Editing a nanobody against worm profilin

The target is profilin-1 (pfn-1), a small actin-binding protein from Caenorhabditis elegans. The site is a stretch of beta sheet together with the loops and helices around it, and it mixes hydrophobic patches with charged side chains.

The target sequence: MSGWNAYIDTMTAAAPSIKRCAIVGAADGSVWARTEADNVFKASEEELKTFVALFNDVTQVPAKGADIEGVHYVVPRTEESLIFGKKENTGFFAVKTKSAVLIAVYEGPNEVAAQVRKAVESMQTYLNNAGY

The starting binder, a 120-residue nanobody: EVQLVESGGGLVQPGGSLTLSCAASGFTFDNYALAWYRQAPGKKRELVAGISSGGSTVYMDSVKGRFTISRDNAKNSVYLQMNSLRAEDTAVYYCAAPSPPPEGYGFDYWGQGTLVTVSS

Predicted starting complex, target first:
């Protein structure tokens, strides 16, 4: 099956600093694909449902922060379809498409964050253009 | 334009305390999370503490329980109370804020920094 797992592979290849990532349904947080094996994306169904609901009003997120994989991140700011967060030497970028939310968790210095954002936004554009 | 000005650094003995201040201007302070970073000689810059626009906080493990980040939105200021200082806390401390859209990767703007030296 080359379905949604191929998109996981594409994002991780585009930004090697991505440690874990997932594609989840925007309506309910259901996992369509995720990194597996040694780099399992370990967010619970309940946590993902809460997380994707943040996109219903991104302007509220910087006041509260965001939780992914049981880790609380400060959210410096948001954009219409983008939430990103920071904690220590780690961070995440999350973008919303028509049907999905793409989540990438990375580690490393700040210069790698640009690569991660570019990778998730490129996939966001691709999925939106494909109707997803 | 975003401006961040740190102050309050200095020389202090181990076990001592300092309060760092950061005055911010050029953006709607209330809507942004803010952070303190530090950089020791020969080391990469690291996030020390962050504070959300609503006041929730994160800390690096080595400072948790010793450092407290706070903000005063009326004064457009963020603070770092540093207690029980150790030699390893010696660094230049930077106040940090995010870039405005459409760019941004985290805390992208820094001030000039304020030096904290902890020496016996």
């Amino acid at each position: 099956m080359s379905g949604w797992n191929a998109y996981i592979d594409t994002m991780t290849a585009a930004a090697p600093s991505i440690k874990r990532c997932a594609i989840v349904g925007a309506a309910d947080g259901s996992v369509w694909a995720r990194t597996e094996a040694d780099n399992v994306f370990k967010a619970s169904e309940e946590e993902l449902k809460t997380f994707v609901a943040l996109f219903n009003d991104v302007t509220q997120v910087p006041a509260k922060g965001a939780d992914i994989e049981g880790v609380h991140y400060v959210v410096p700011r948001t954009e219409e379809s983008l939430i990103f967060g920071k904690k220590e030497n780690t961070g995440f970028f999350a973008v919303k498409t028509k049907s999905a939310v793409l989540i990438a968790v990375y580690e490393g210095p700040n210069e790698v964050a640009a690569q991660v954002r570019k990778a998730v936004e490129s996939m966001q554009t691709y999925l939106n253009n494909a109707g997803y | 334009e975003v401006q961040l000005v740190e102050s309050g650094g200095g020389l202090v003995q181990p076990g001592g305390s300092l309060t760092l201040s950061c005055a911010a201007s050029g953006f709607t302070f209330d809507n942004y999370a803010l952070a303190w970073y530090r950089q020791a000689p020969g080391k990469k810059r690291e996030l020390v503490a962050g504070i959300s626009s609503g006041g929730s906080t994160v800390y690096m493990d080595s400072v948790k329980g010793r450092f407290t980040i706070s903000r005063d939105n009326a004064k457009n200021s963020v603070y770092l109370q540093m207690n029980s200082l150790r030699a390893e806390d010696t660094a230049v401390y930077y106040c940090a804020a995010p870039s405005p859209p459409p760019e941004g990767y985290g805390f992208d703007y820094w001030g000039q920094g304020t030096l904290v030296t902890v020496s016996s």

All structures and outcomes here come from a prediction model and may not match real binding. Residues are numbered sequentially along each chain, not by an antibody scheme. Each design is made from the best one so far, the template, and compared with it.

What is the likely effect of G104L, in the binder's CDR3 loop? Likely a loss in binding. The backbone of Gly104 hydrogen-bonds to target Arg117, and with leucine there the binder can no longer be placed with confidence. The loop may need glycine's flexibility or small size. The starting design remains the template.

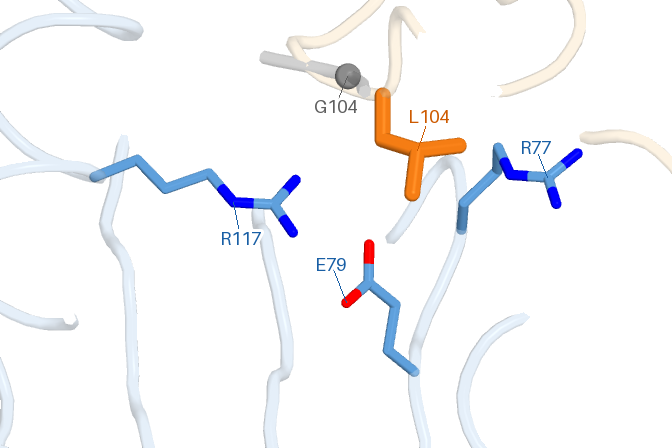
G104L beside target Arg77, Glu79 and Arg117, with the old side chain in gray, the new in orange and the target's residues in blue. These views use one predicted model apiece and draw its polar contacts as dashes; the text counts only contacts that most of the models share.

Would S56D and V58I, both in CDR2, change how the binder holds the target? Yes, it is predicted to bind more strongly, and this design becomes the template. Asp56 grazes target Ala63 and Lys64, as the serine did, and Ile58 still rests on target Val74. Both positions lose touch with target His72, and binder Asp61 loses its backbone hydrogen bond to target Glu88. These contacts do not explain the gain.

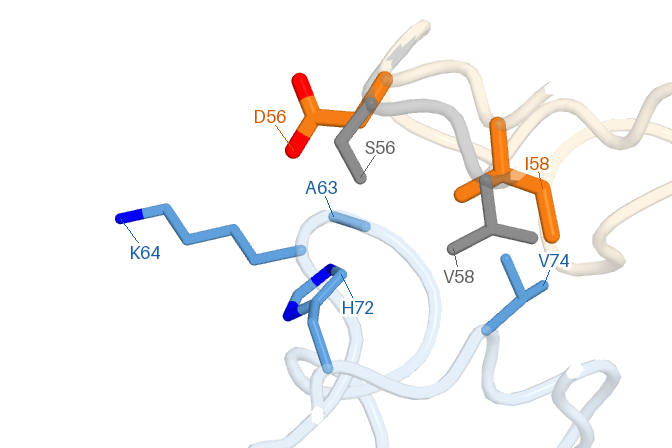
S56D and V58I with target Ala63, Lys64, His72 and Val74.

Is binding worse or better with Y105L, in CDR3? Far worse, by the prediction, so the template stands. Tyr105 lies against Ala113 and Ala114 on a target helix, while the leucine design finds no reliable placement. A broad aromatic ring probably covers these small residues better than a branched side chain can.

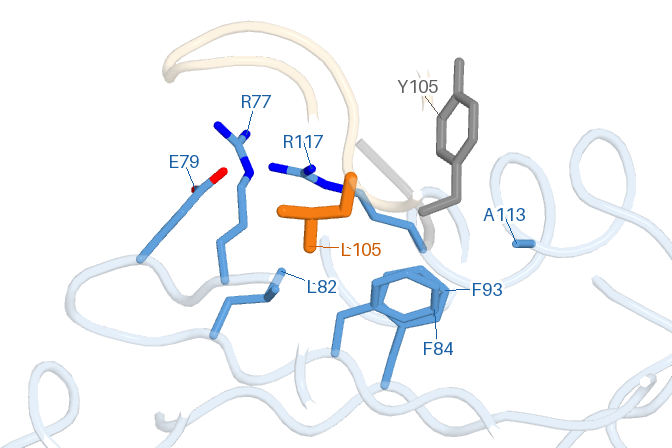
Y105L among target residues including Phe84, Phe93, Ala113 and Arg117.

What becomes of binding with P100E, in CDR3? It is predicted to stay about the same, and the edit is not kept. Proline and glutamate both only brush target Arg77, so the new charge forms no salt bridge. Contacts appear elsewhere, including a hydrogen bond from binder Asp56 to target His72, without evident benefit.

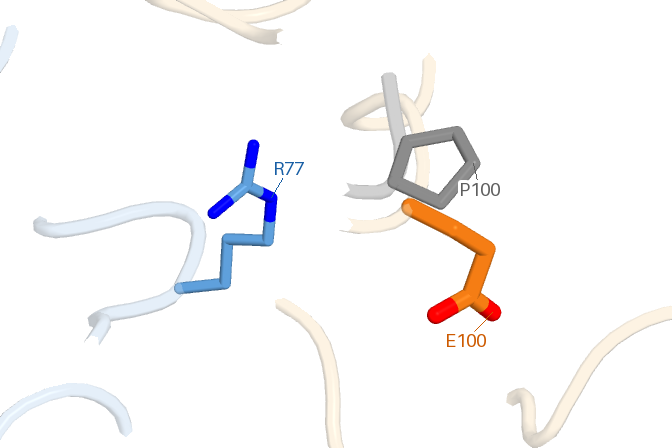
P100E beside target Arg77.

How do I58V in CDR2, M60A in the framework and S99T in CDR3 alter recognition of the target? Modelled recognition worsens, and the template holds. Val58 keeps the contact with target Val74, and Thr99 keeps the backbone hydrogen bond to target Arg77. Ala60 meets target Glu88, where methionine had no steady partner, and binder Tyr105 and Phe107 pick up target Asn110. Nothing here accounts for the loss, and no single edit can be blamed.

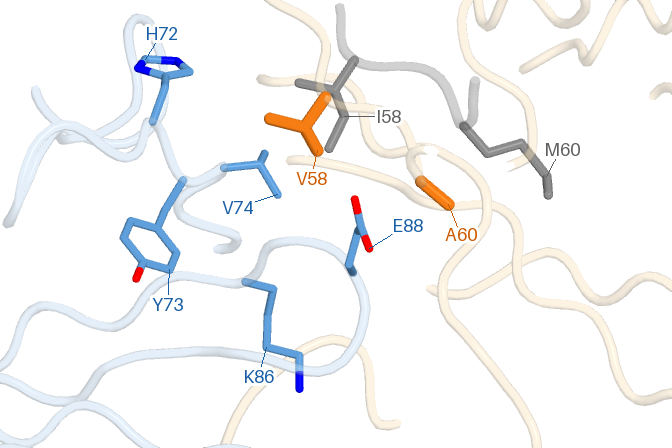
I58V and M60A with target His72, Tyr73, Val74, Lys86 and Glu88.

Is S52G in CDR2, paired with P100E, positive, negative or null for affinity? Strongly positive in the prediction, and both edits enter the template. Since P100E alone made little difference, S52G is the probable cause. Ser52 hydrogen-bonds to the backbone of target Ala63, whereas Gly52 only skims target Pro62, Ala63 and Val74. Meanwhile binder Asp56 gains contact with target Lys64 and a hydrogen bond to His72, and binder Leu47 reaches target Lys86. Removing the side chain may let CDR2 settle into a fit worth more than the lost bond.

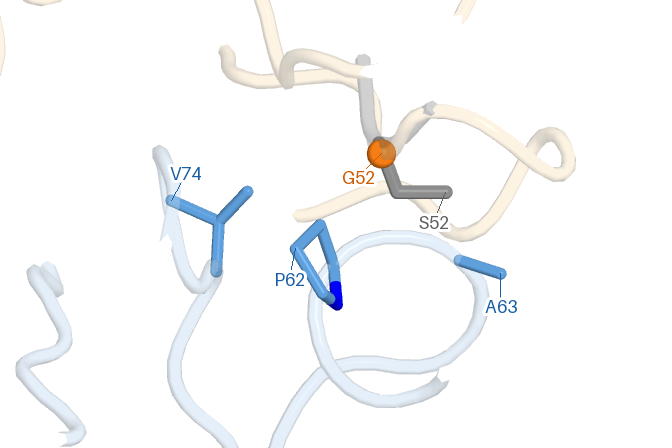
S52G with target Pro62, Ala63 and Val74.

What are P101N and G106W, both in CDR3, likely to do? A large loss in binding is expected, and neither is kept. In the template, Pro101 sits against target Arg77 and Glu79, and Gly106 lightly touches target Pro76, Phe84 and Lys86. After the edits, the model has no firm position for the binder. Tryptophan may be too bulky, or losing proline may loosen the loop, but this design cannot separate the two.

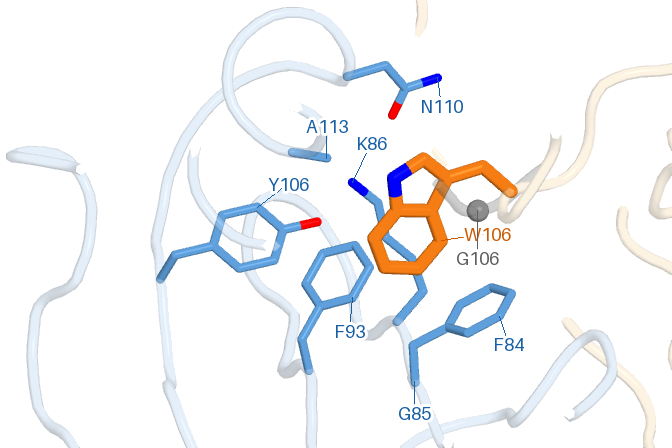
G106W among target residues including Phe84, Lys86, Phe93 and Asn110.

Would N31D in CDR1, G55D in CDR2 and S99K in CDR3 make the binder bind any differently? No, predicted binding is essentially the same, so the template stays. Before and after, position 31 only grazes target Pro62 and position 55 target Ala63. Lys99 keeps serine's hydrogen bond to target Arg77, which uses the binder's backbone and so need not depend on the side chain.

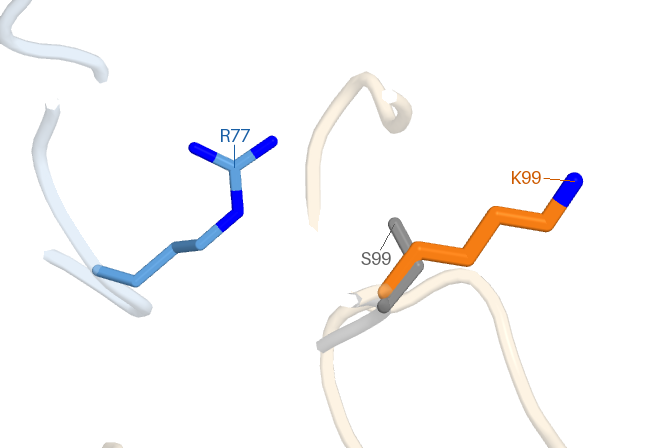
S99K beside target Arg77.

Is binding worse or better with S53T in CDR2 together with S99K? Slightly better, as computed, and this is the new template. Like serine, Thr53 leans on target Pro62 and hydrogen-bonds to the backbones of Pro62 and Ala63. Lys99 again holds target Arg77 through its backbone. Threonine's extra methyl group might steady the loop, but the unchanged contacts single out neither edit.

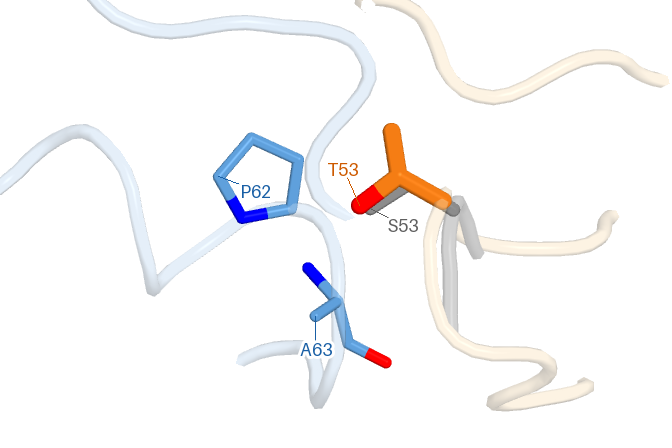
S53T with target Pro62 and Ala63.

How does binding fare with T53W? It is predicted to be impaired, so threonine stays. Tryptophan spreads over target Gln60, Pro62 and Ala63 and keeps the backbone bond to Pro62, but loses the hydrogen bond to Ala63. Binder Tyr59 also loses its backbone bond to target Lys87. A small hydroxyl side chain seems to suit this exposed target backbone better than a large ring.

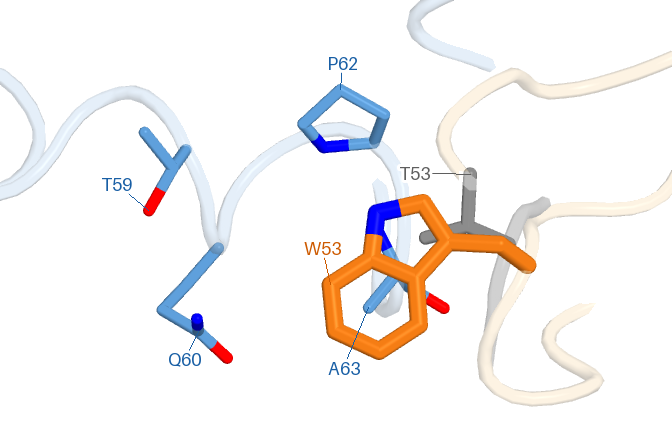
T53W with target Thr59, Gln60, Pro62 and Ala63.

How do N31I and I58V change the way the binder recognises the target? Predicted recognition improves slightly, and both join the template. Asn31 brushes target Pro76, while Ile31 has no lasting contact. Ile58 rests on target Tyr73 and Val74, and the smaller valine adds His72 and Lys87. That suggests a closer fit against the sheet, although I58V was also part of an earlier loss, so any benefit may depend on context.

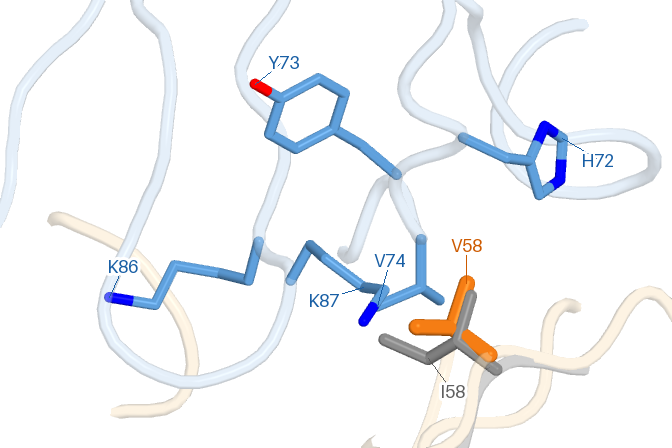
I58V with target His72, Tyr73, Val74, Lys86 and Lys87.

Do I31T and L34M in CDR1, with P101A in CDR3, rate as positive, negative or null? Most likely null for predicted affinity, and the template is unchanged. Thr31 just reaches target Pro76, and position 34 makes no steady contact either way. Ala101 keeps proline's contact with target Glu79 but gives up Arg77, which suggests that the proline ring is not essential.

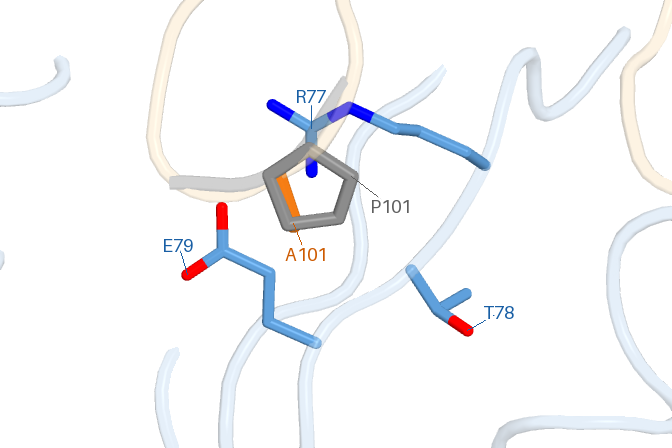
P101A with target Arg77, Thr78 and Glu79.

What is the likely effect of P102R and Y105V, both in CDR3? A loss in binding is predicted, and both are dropped. The backbone hydrogen bond at position 102 moves from target Arg117 to Glu79, and target Arg77 switches from binder Glu103 to Gly104. Val105 keeps tyrosine's contacts with target Ala113, Ala114 and Arg117 and adds Phe93 and Asn110. The rearranged bonds, the missing ring or both may outweigh those additions.

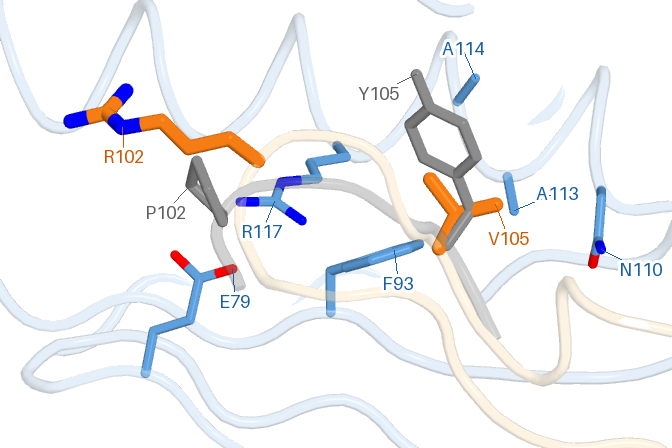
P102R and Y105V with target Glu79, Phe93, Asn110, Ala113, Ala114 and Arg117.

Would I31D, T53S and Y109S, one in each CDR, leave binding any different? Yes, it is expected to be weaker, so the template stands. Asp31 now skims target Pro62, Ser53 keeps threonine's contacts, and position 109 has no steady partner before or after. Binder Val58 loses target Lys87, which may contribute, but the loss cannot be traced to one edit.

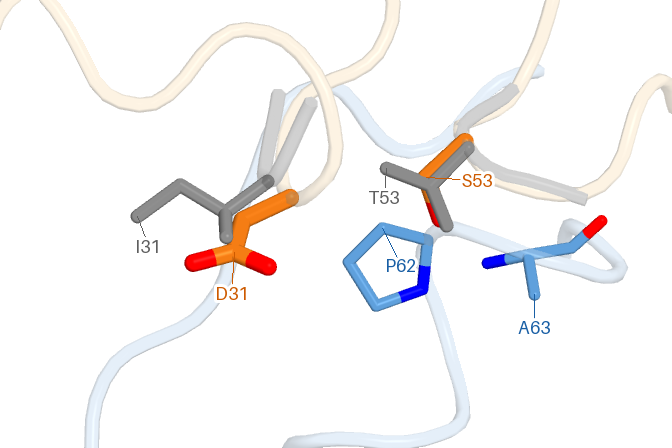
T53S and I31D with target Pro62 and Ala63.

Is binding worse or better with D30N, in CDR1? Neither, according to the prediction, and the edit is not kept. Aspartate and asparagine both lack a steady contact with the target, so removing the charge probably matters little there.

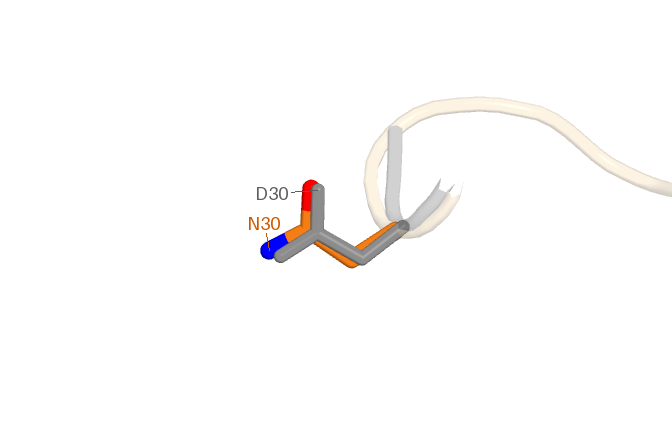
D30N, with no target residue close enough to be drawn.

The best design overall is the template that N31I and I58V produced, and it is predicted to bind far better than the start. It carries N31I, S52G, S53T, S56D, S99K and P100E, with position 58 back at its original valine.

Its sequence: EVQLVESGGGLVQPGGSLTLSCAASGFTFDIYALAWYRQAPGKKRELVAGIGTGGDTVYMDSVKGRFTISRDNAKNSVYLQMNSLRAEDTAVYYCAAPKEPPEGYGFDYWGQGTLVTVSS

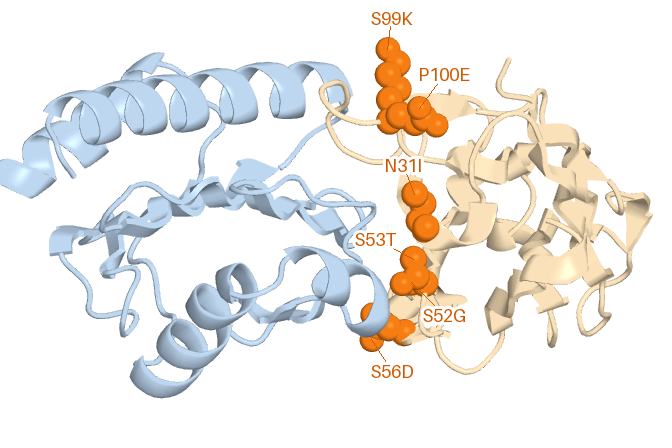
The whole final complex, with the target in pale blue, the binder in pale orange and the side chains that differ from the start as orange spheres.

In CDR2, the predictions favor small residues against target Pro62 and Ala63: glycine at binder position 52, and a small hydrogen-bonding side chain such as threonine at 53. Binder Asp56 supplies a polar partner for target His72 and Lys64, and a compact hydrophobic residue at 58 covers target Val74. Nearby, binder Ala33 holds target Pro76, framework Leu47 lies on target Lys86 to Glu88, and binder Asp61 forms a salt bridge with target Lys87.

In CDR3, they favor preserving the backbone hydrogen bonds to target Arg77 and Arg117, with glycine at binder position 104 and tyrosine at 105 against the helix. Binder Phe107, never edited, covers target Val74, Pro76 and Lys86. Binder positions 30, 99 and 100 appear tolerant of change. The predictions argue against bulk at 53, 104 and probably 106, and against trading the ring at 105 for an aliphatic side chain.